Student: A lone glutamate sits among the mostly hydrophobic helical residues of this site on a gene transfer agent family protein. How does a nanobody engage such a surface?

The target is: MSEGFKNSLHLRLGGDDYRLRPTFQAIMDMEERLGGLLGLAVRAAEGDFGLKEMTVIIWACMEERLAFDKVGTLILAQGLTEVSPVVRALLTLCLTGAQESPER

The starting nanobody is: DVQLVESGGGLVQPGGSLRLSCAASGFTPEGWIEGWFRQAPGKEREFIGAIVLASGETFYAVSVKGRFTISRDNSKNTLYLQMNSLRPEDTAVYYCAALELSLPLATIRVYWGQGTLVTVSS

Co-folded model of the target and the binder:
Amino acid sequence: MSEGFKNSLHLRLGGDDYRLRPTFQAIMDMEERLGGLLGLAVRAAEGDFGLKEMTVIIWACMEERLAFDKVGTLILAQGLTEVSPVVRALLTLCLTGAQESPER
Amino acid sequence: DVQLVESGGGLVQPGGSLRLSCAASGFTPEGWIEGWFRQAPGKEREFIGAIVLASGETFYAVSVKGRFTISRDNSKNTLYLQMNSLRPEDTAVYYCAALELSLPLATIRVYWGQGTLVTVSS
């Protein structure tokens, strides 16, 4: 059972809003395709991070997954710069265990 | 001003042990992850292991699990890597890294030390 009110994010792609939540399975899917999360976060920090990484991460974290290639097409159309902050926030949630805003 | 300074590298024989240190300054421990990476000549940088500073939880790459141990002395702001049962394939420049993670800012930043050379050779 997932806990924590702030461990999901929203991303608008192609005029629709998608709910993203890093789950254990999402993390397993990311690591299978991209390698370990800590190495991936370092790559993100250094700009070695593009459409492939963003597509895998967004796709893996979608609560209602679209087809992988459709996700890639939507991200490309939206623009990598606009999607990138959401991906970094997802990686941060995965690495820190979703320690949310301090106050509720 | 984040600074990381590695030390403790050197030449060691296969099967030997070595302890690396990383003296850190310029950040508070909360919200940060510290870790070790290595890079052999002609190879990509490889993750070794990390410690989440808030919880003390450690993670290791499969290649070093059981042989390497990460620890931290918070009073000295120093990260350690204990390397046991060293093999020639562990030869590399070892780097300390600090990861700054900010959920509100949606940023990830990495800071690196200069590296310390470990050579495992008979």

Tutor: In the model, that glutamate, target Glu46, forms a salt bridge with binder Arg45 and a hydrogen bond with binder Trp112. Around it, the framework and the CDR1 and CDR3 loops lay hydrophobic side chains against the helices. Numbering is sequential along each chain. All structures and outcomes here are computed, not measured.

Student: With the start as our parent sequence, is binding preserved in the Leu99Val + Ile108Thr mutant?

Tutor: No, it's predicted to be greatly reduced. In the parent's CDR3, Leu99 rests on target Val42, and Ile108 sits among target Ala41, Ala45, Arg88 and Leu91. The mutant has no reliable pose. Both replacements remove hydrophobic bulk, but their effects can't be separated here.

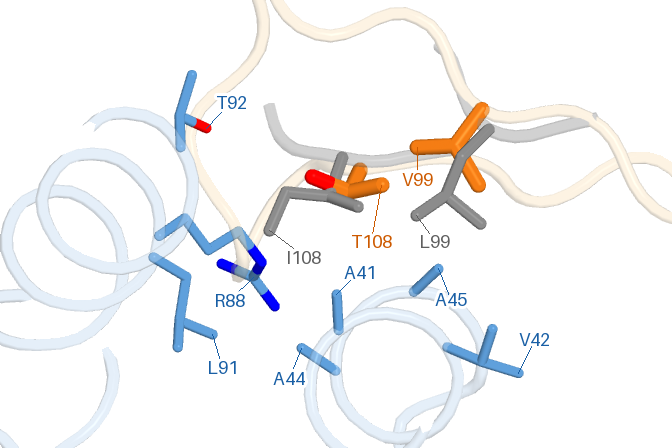
Leu99Val + Ile108Thr near target Ala41, Val42 and Leu91, with old side chains gray, new ones orange and target residues blue. Throughout, dashed lines are the polar contacts of just the one model drawn; some don't hold up in repeat predictions, and the text doesn't count them.

Student: Suppose I introduce Ala106Ser + Ile108Val. What happens?

Tutor: Predicted binding decreases sharply. Binder Ala106, also in CDR3, normally lies against target Pro85. Serine adds polarity there while valine shortens position 108, and the binder can no longer be placed with confidence.

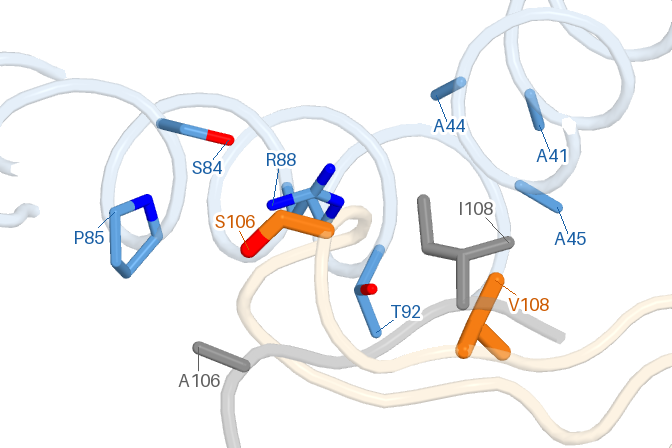
Ala106Ser + Ile108Val beside target Ala45, Pro85 and Arg88.

Student: Does Ala106Ile give better affinity than the parent sequence has?

Tutor: No, far poorer predicted affinity, with no dependable pose. Alanine's methyl group fits against target Pro85, and there may be too little room for a larger, branched side chain.

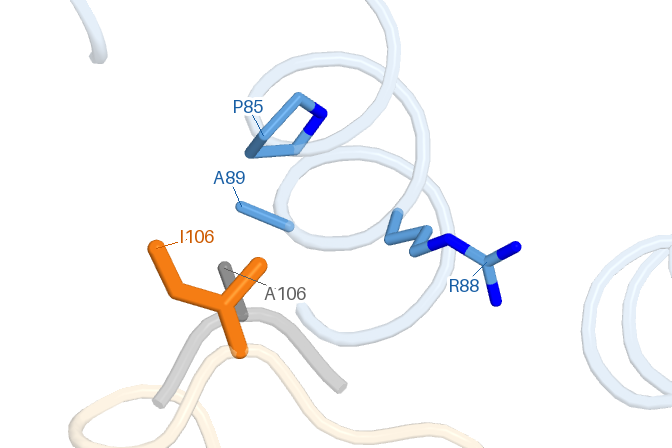
Ala106Ile with target Pro85, Arg88 and Ala89.

Student: Is Ile108Val alone likely to strengthen binding?

Tutor: No, it's expected to weaken it greatly. Valine is just one carbon smaller, yet no convincing complex emerges. Isoleucine's full reach seems necessary to span target Ala41 and Ala45 on one side and Arg88 and Leu91 on the other.

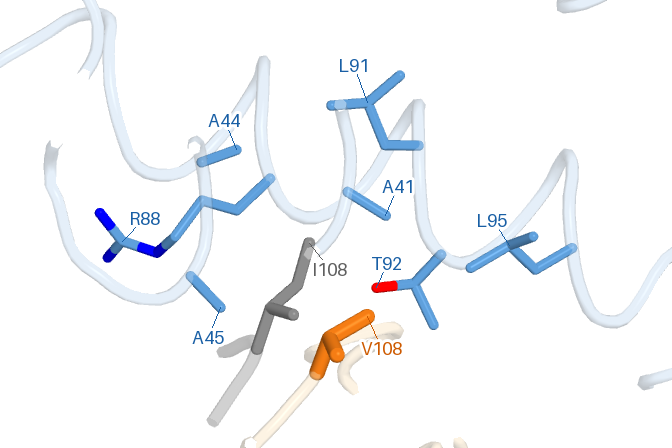
Ile108Val among target Ala41, Ala45, Arg88 and Leu91.

Student: I'm thinking about Pro104Glu. Is it worth it?

Tutor: Probably, yes. A gain in binding is predicted. Neither residue at this CDR3 position keeps contact with the target, so contacts don't explain it. This mutant becomes the parent sequence.

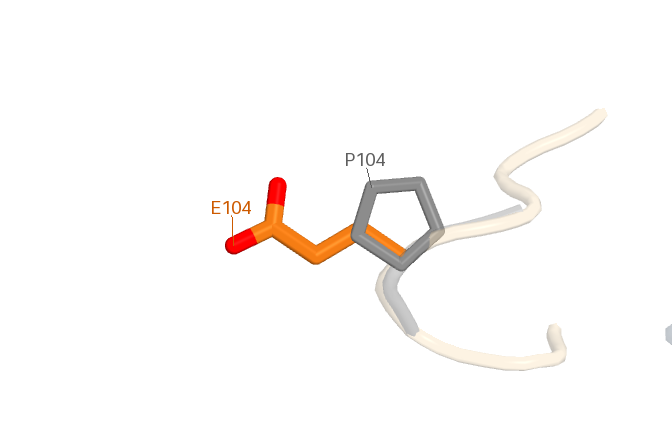
Pro104Glu, with no target residue close enough to draw.

Student: After Ile33Leu + Ala106Ile, does the nanobody bind more or less avidly?

Tutor: Much less avidly, the prediction suggests, and its placement is uncertain. In the parent, CDR1's Ile33 touches target Leu38 and Leu95, while Ala106 meets target Pro85 and makes a backbone hydrogen bond to target Arg88. Ala106Ile is already damaging alone, so this says little about Leu33.

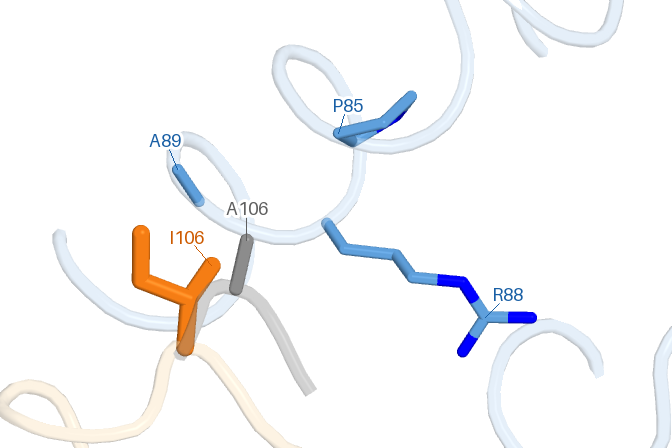
The Ala106Ile replacement near target Pro85, Arg88 and Ala89.

Student: With Glu104 in place, is binding preserved in the Ile108Val mutant?

Tutor: No, predicted binding is again greatly reduced. No trustworthy pose remains, so Glu104 apparently can't make up for trimming the side chain that meets target Ala41, Ala45, Arg88 and Leu91.

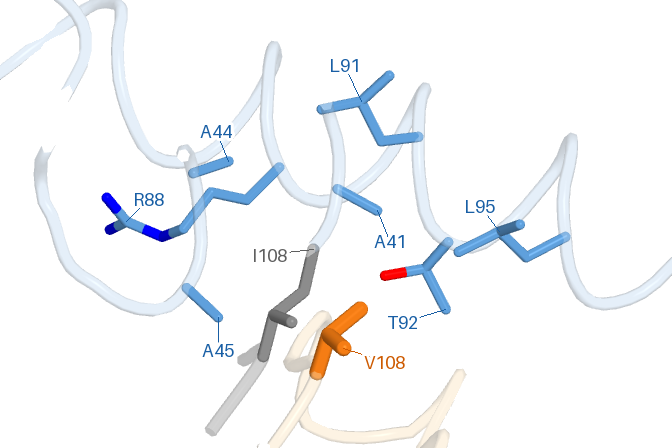
Ile108Val facing target Ala41, Ala45, Arg88 and Leu91.

Student: What happens if I introduce Glu57Arg?

Tutor: Predicted binding increases. Neither side chain at this CDR2 position holds a steady target contact in this comparison. Elsewhere, binder Ala50 picks up target Leu38 and Leu99 picks up target Ala41, while Leu101 leaves target Leu95. The charge reversal may therefore act indirectly. Arg57 joins Glu104 in the parent sequence.

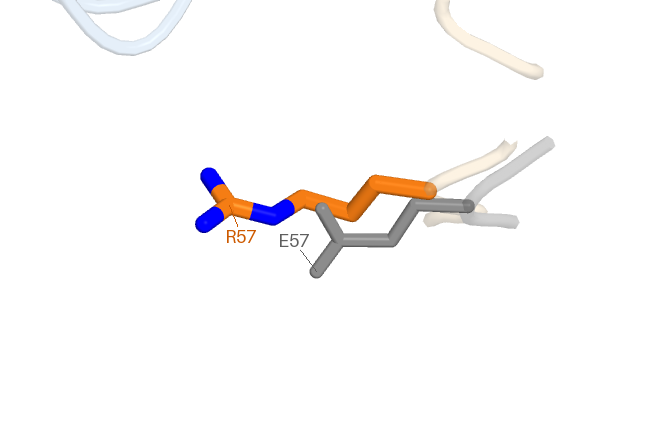
Glu57Arg, with no target residue within drawing range.

Student: Does Ala106Val + Val110Tyr give better affinity than that parent has?

Tutor: No, much poorer computed affinity, without a credible pose. Binder Ala106 normally meets target Pro85 and Arg88, and CDR3's Val110 lies on target Ala45 and Glu46. Both replacements add bulk, so either could crowd the interface.

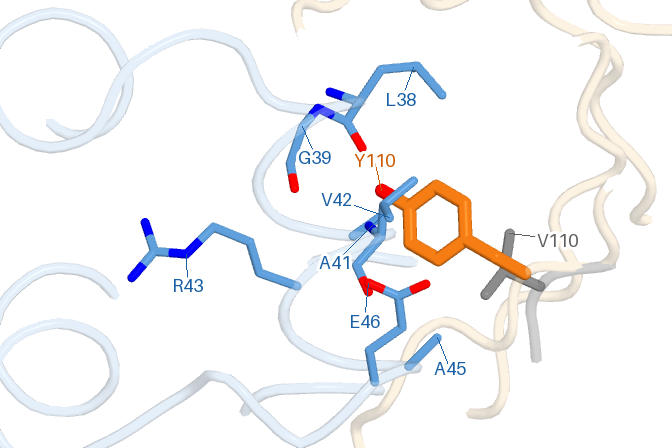
Val110Tyr near target Val42, Ala45 and Glu46.

Student: Is Ala50Asp likely to strengthen binding?

Tutor: No, it's predicted to weaken it severely. Ala50 in CDR2 rests against target Leu38. Aspartate keeps that contact and hydrogen-bonds to the backbone of target Leu37 and Leu38, but lies near the like charge of target Glu31. The pose shifts: binder Phe47 and Phe59 find new contacts, while Ala106 loses target Pro85 and Arg88, and Ile108 also loses Arg88. Repulsion and the disturbed CDR3 plausibly outweigh the new bonds.

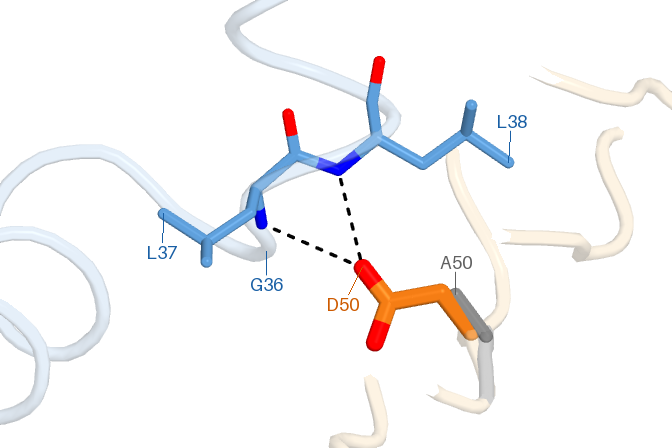
Ala50Asp beside target Gly36, Leu37 and Leu38.

Student: Would Leu103Ile be worth making?

Tutor: Probably not; binding is predicted to fall. This CDR3 leucine lies on target Ala89 and Leu93. Isoleucine keeps Leu93 but trades Ala89 for target Thr92, and binder Leu101 regains target Leu95. Branching nearer the backbone may suit this surface less well.

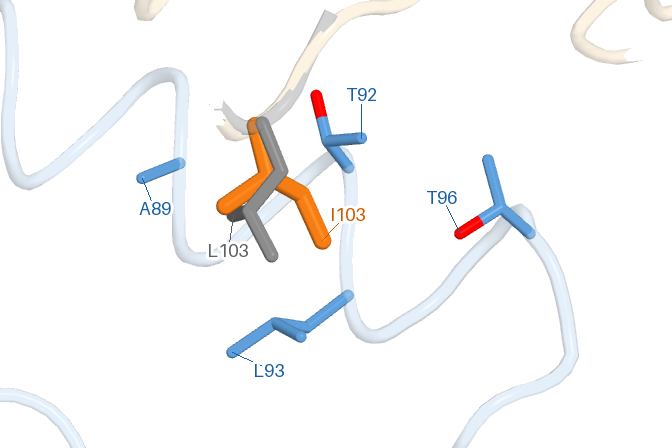
Leu103Ile with target Ala89, Thr92 and Leu93.

Student: After Leu103Gly + Thr107Ala, is binding more or less avid?

Tutor: Far less avid, by prediction. Gly103 gives up leucine's packing and only grazes target Thr92. Binder Thr107 merely brushes target Arg88 and Thr92, and alanine brushes only the latter. Binder Leu101 regains target Leu95, but Leu99 loses target Ala41 and Ala106 loses its hydrogen bond. Removing the leucine is a plausible cause, though it isn't isolated.

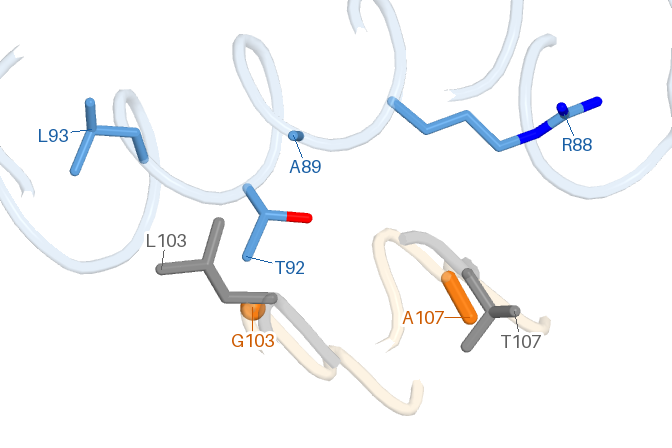
Leu103Gly + Thr107Ala near target Arg88, Ala89, Thr92 and Leu93.

Student: Is binding preserved with Ile108Lys?

Tutor: No, it's predicted to drop steeply, leaving no well-defined complex. Lysine would bring a charge into the largely nonpolar space between target Ala41, Ala45 and Leu91, beside the positive Arg88, which is presumably a poor match.

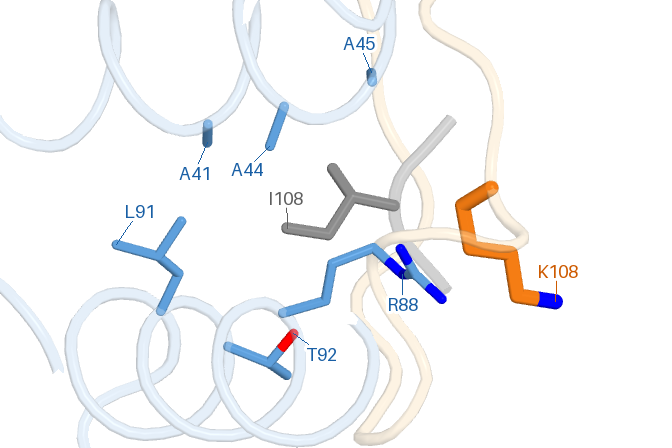
Ile108Lys among target Ala41, Ala45, Arg88 and Leu91.

Student: Say I introduce Pro29Val + Glu34Leu. What happens?

Tutor: Modelled binding increases. Neither CDR1 position steadily touches the target before or after, but binder Ile33 gains target Thr96, while Leu99 loses target Ala41. The loop may settle differently, though neither replacement can take individual credit. Both enter the parent sequence.

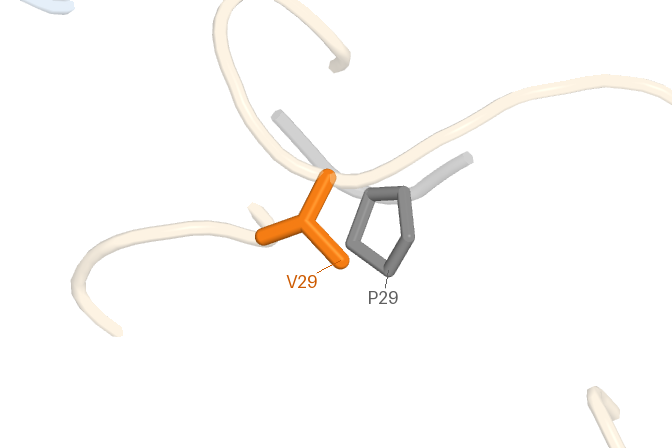
Pro29Val, with no target residue near enough to show.

Student: Does Leu103Ile give better affinity in this new parent?

Tutor: No, poorer predicted affinity again. This time isoleucine keeps both target Ala89 and Leu93 and adds Thr92. Losing Ala89 therefore can't explain both results; side-chain shape seems to matter more than the list of neighbours.

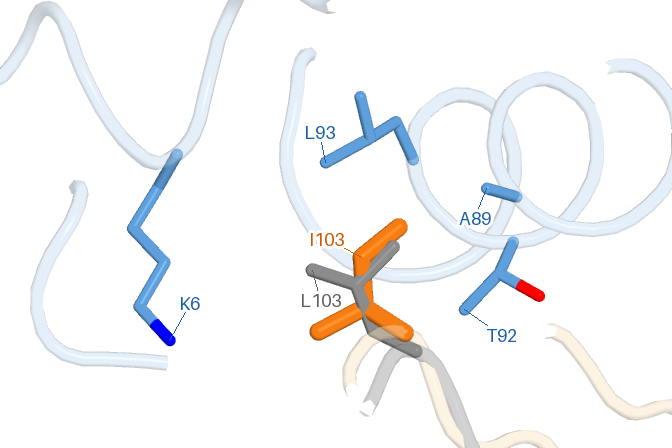
Leu103Ile beside target Ala89, Thr92 and Leu93.

Student: Is Ile33Leu + Phe59Lys likely to strengthen binding?

Tutor: No, a large loss is expected. Binder Leu33 keeps target Leu38 but loses Leu95 and Thr96, although binder Leu101 picks up Thr96. In CDR2, Phe59 leans on target Leu38, whereas lysine makes no lasting contact. Hydrophobic packing thins at both positions, and either could be responsible.

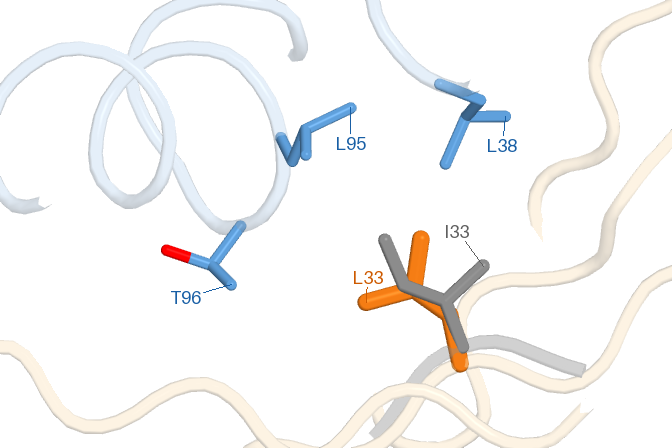
Ile33Leu with target Leu38, Leu95 and Thr96.

Student: How about Ser102Arg? Is that worth it?

Tutor: Not for binding; essentially no change is expected. This CDR3 serine only skims target Thr92, and arginine finds no steady partner, so little seems at stake. The parent sequence keeps serine.

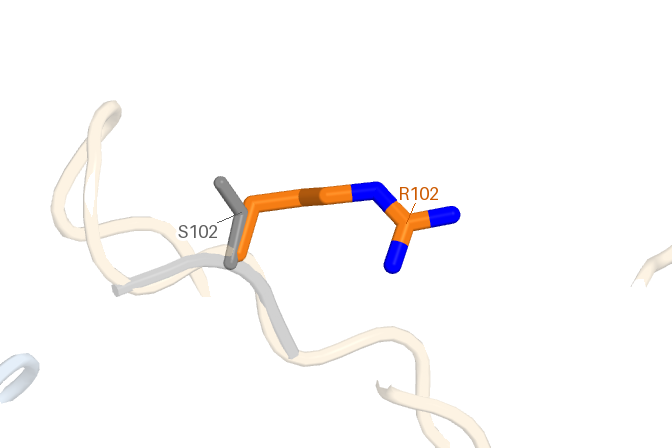
Ser102Arg, with no target residue close enough to appear.

Student: After Phe59Trp, does the nanobody bind more or less avidly?

Tutor: Less avidly, according to the model. Tryptophan still rests on target Leu38. Binder Val110 and Trp112 gain packing on target Val42 and Glu46 respectively, but Ile33 loses target Thr96. The larger ring may nudge the interface into a poorer fit.

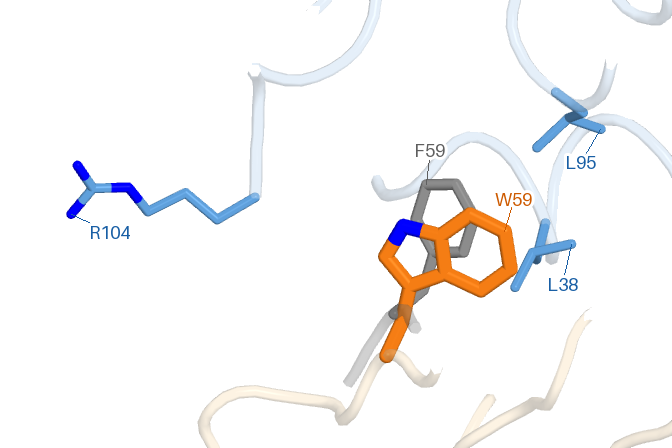
Phe59Trp near target Leu38 and Leu95.

Student: Which design ranks highest overall?

Tutor: The one carrying Pro29Val + Glu34Leu + Glu57Arg + Pro104Glu. Its predicted binding is far better than the start's, and its interface is modelled with confidence. Of these replacements, only Arg57 makes a steady contact in that complex, a hydrogen bond to the backbone of target Cys94.

Its sequence is: DVQLVESGGGLVQPGGSLRLSCAASGFTVEGWILGWFRQAPGKEREFIGAIVLASGRTFYAVSVKGRFTISRDNSKNTLYLQMNSLRPEDTAVYYCAALELSLELATIRVYWGQGTLVTVSS

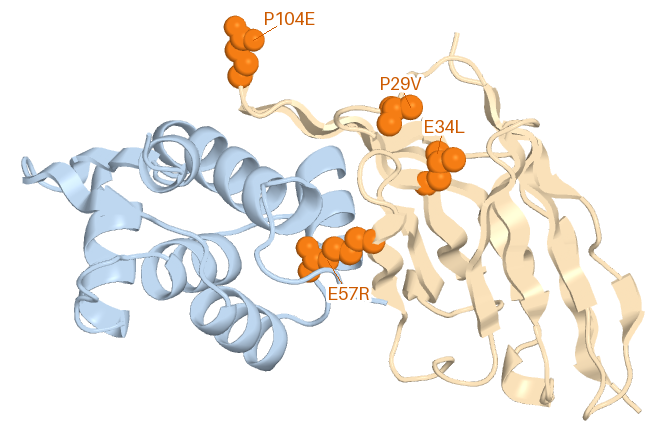
The whole final complex, with the target pale blue, the binder pale orange and side chains that differ from the start as orange spheres.

Student: So what does this target want from a binder?

Tutor: The predictions favor closely fitted hydrophobic side chains. In CDR3, that means isoleucine at 108 between the helices, a small alanine at 106 against target Pro85, and leucine at 103 on target Ala89 and Leu93. Binder Ile33, Phe47, Ala50 and Phe59 surround target Leu38, while binder Phe37, Leu99 and Trp112 cover target Val42. Target Glu46 has polar partners in binder Arg45 and Trp112, with Val110 alongside, though no mutant tests those positions individually.

The predictions disfavor shortening or charging position 108, enlarging 106, putting an acid at 50, and even the conservative Leu103Ile and Phe59Trp. They favor keeping that packed core intact and varying the loop positions around it.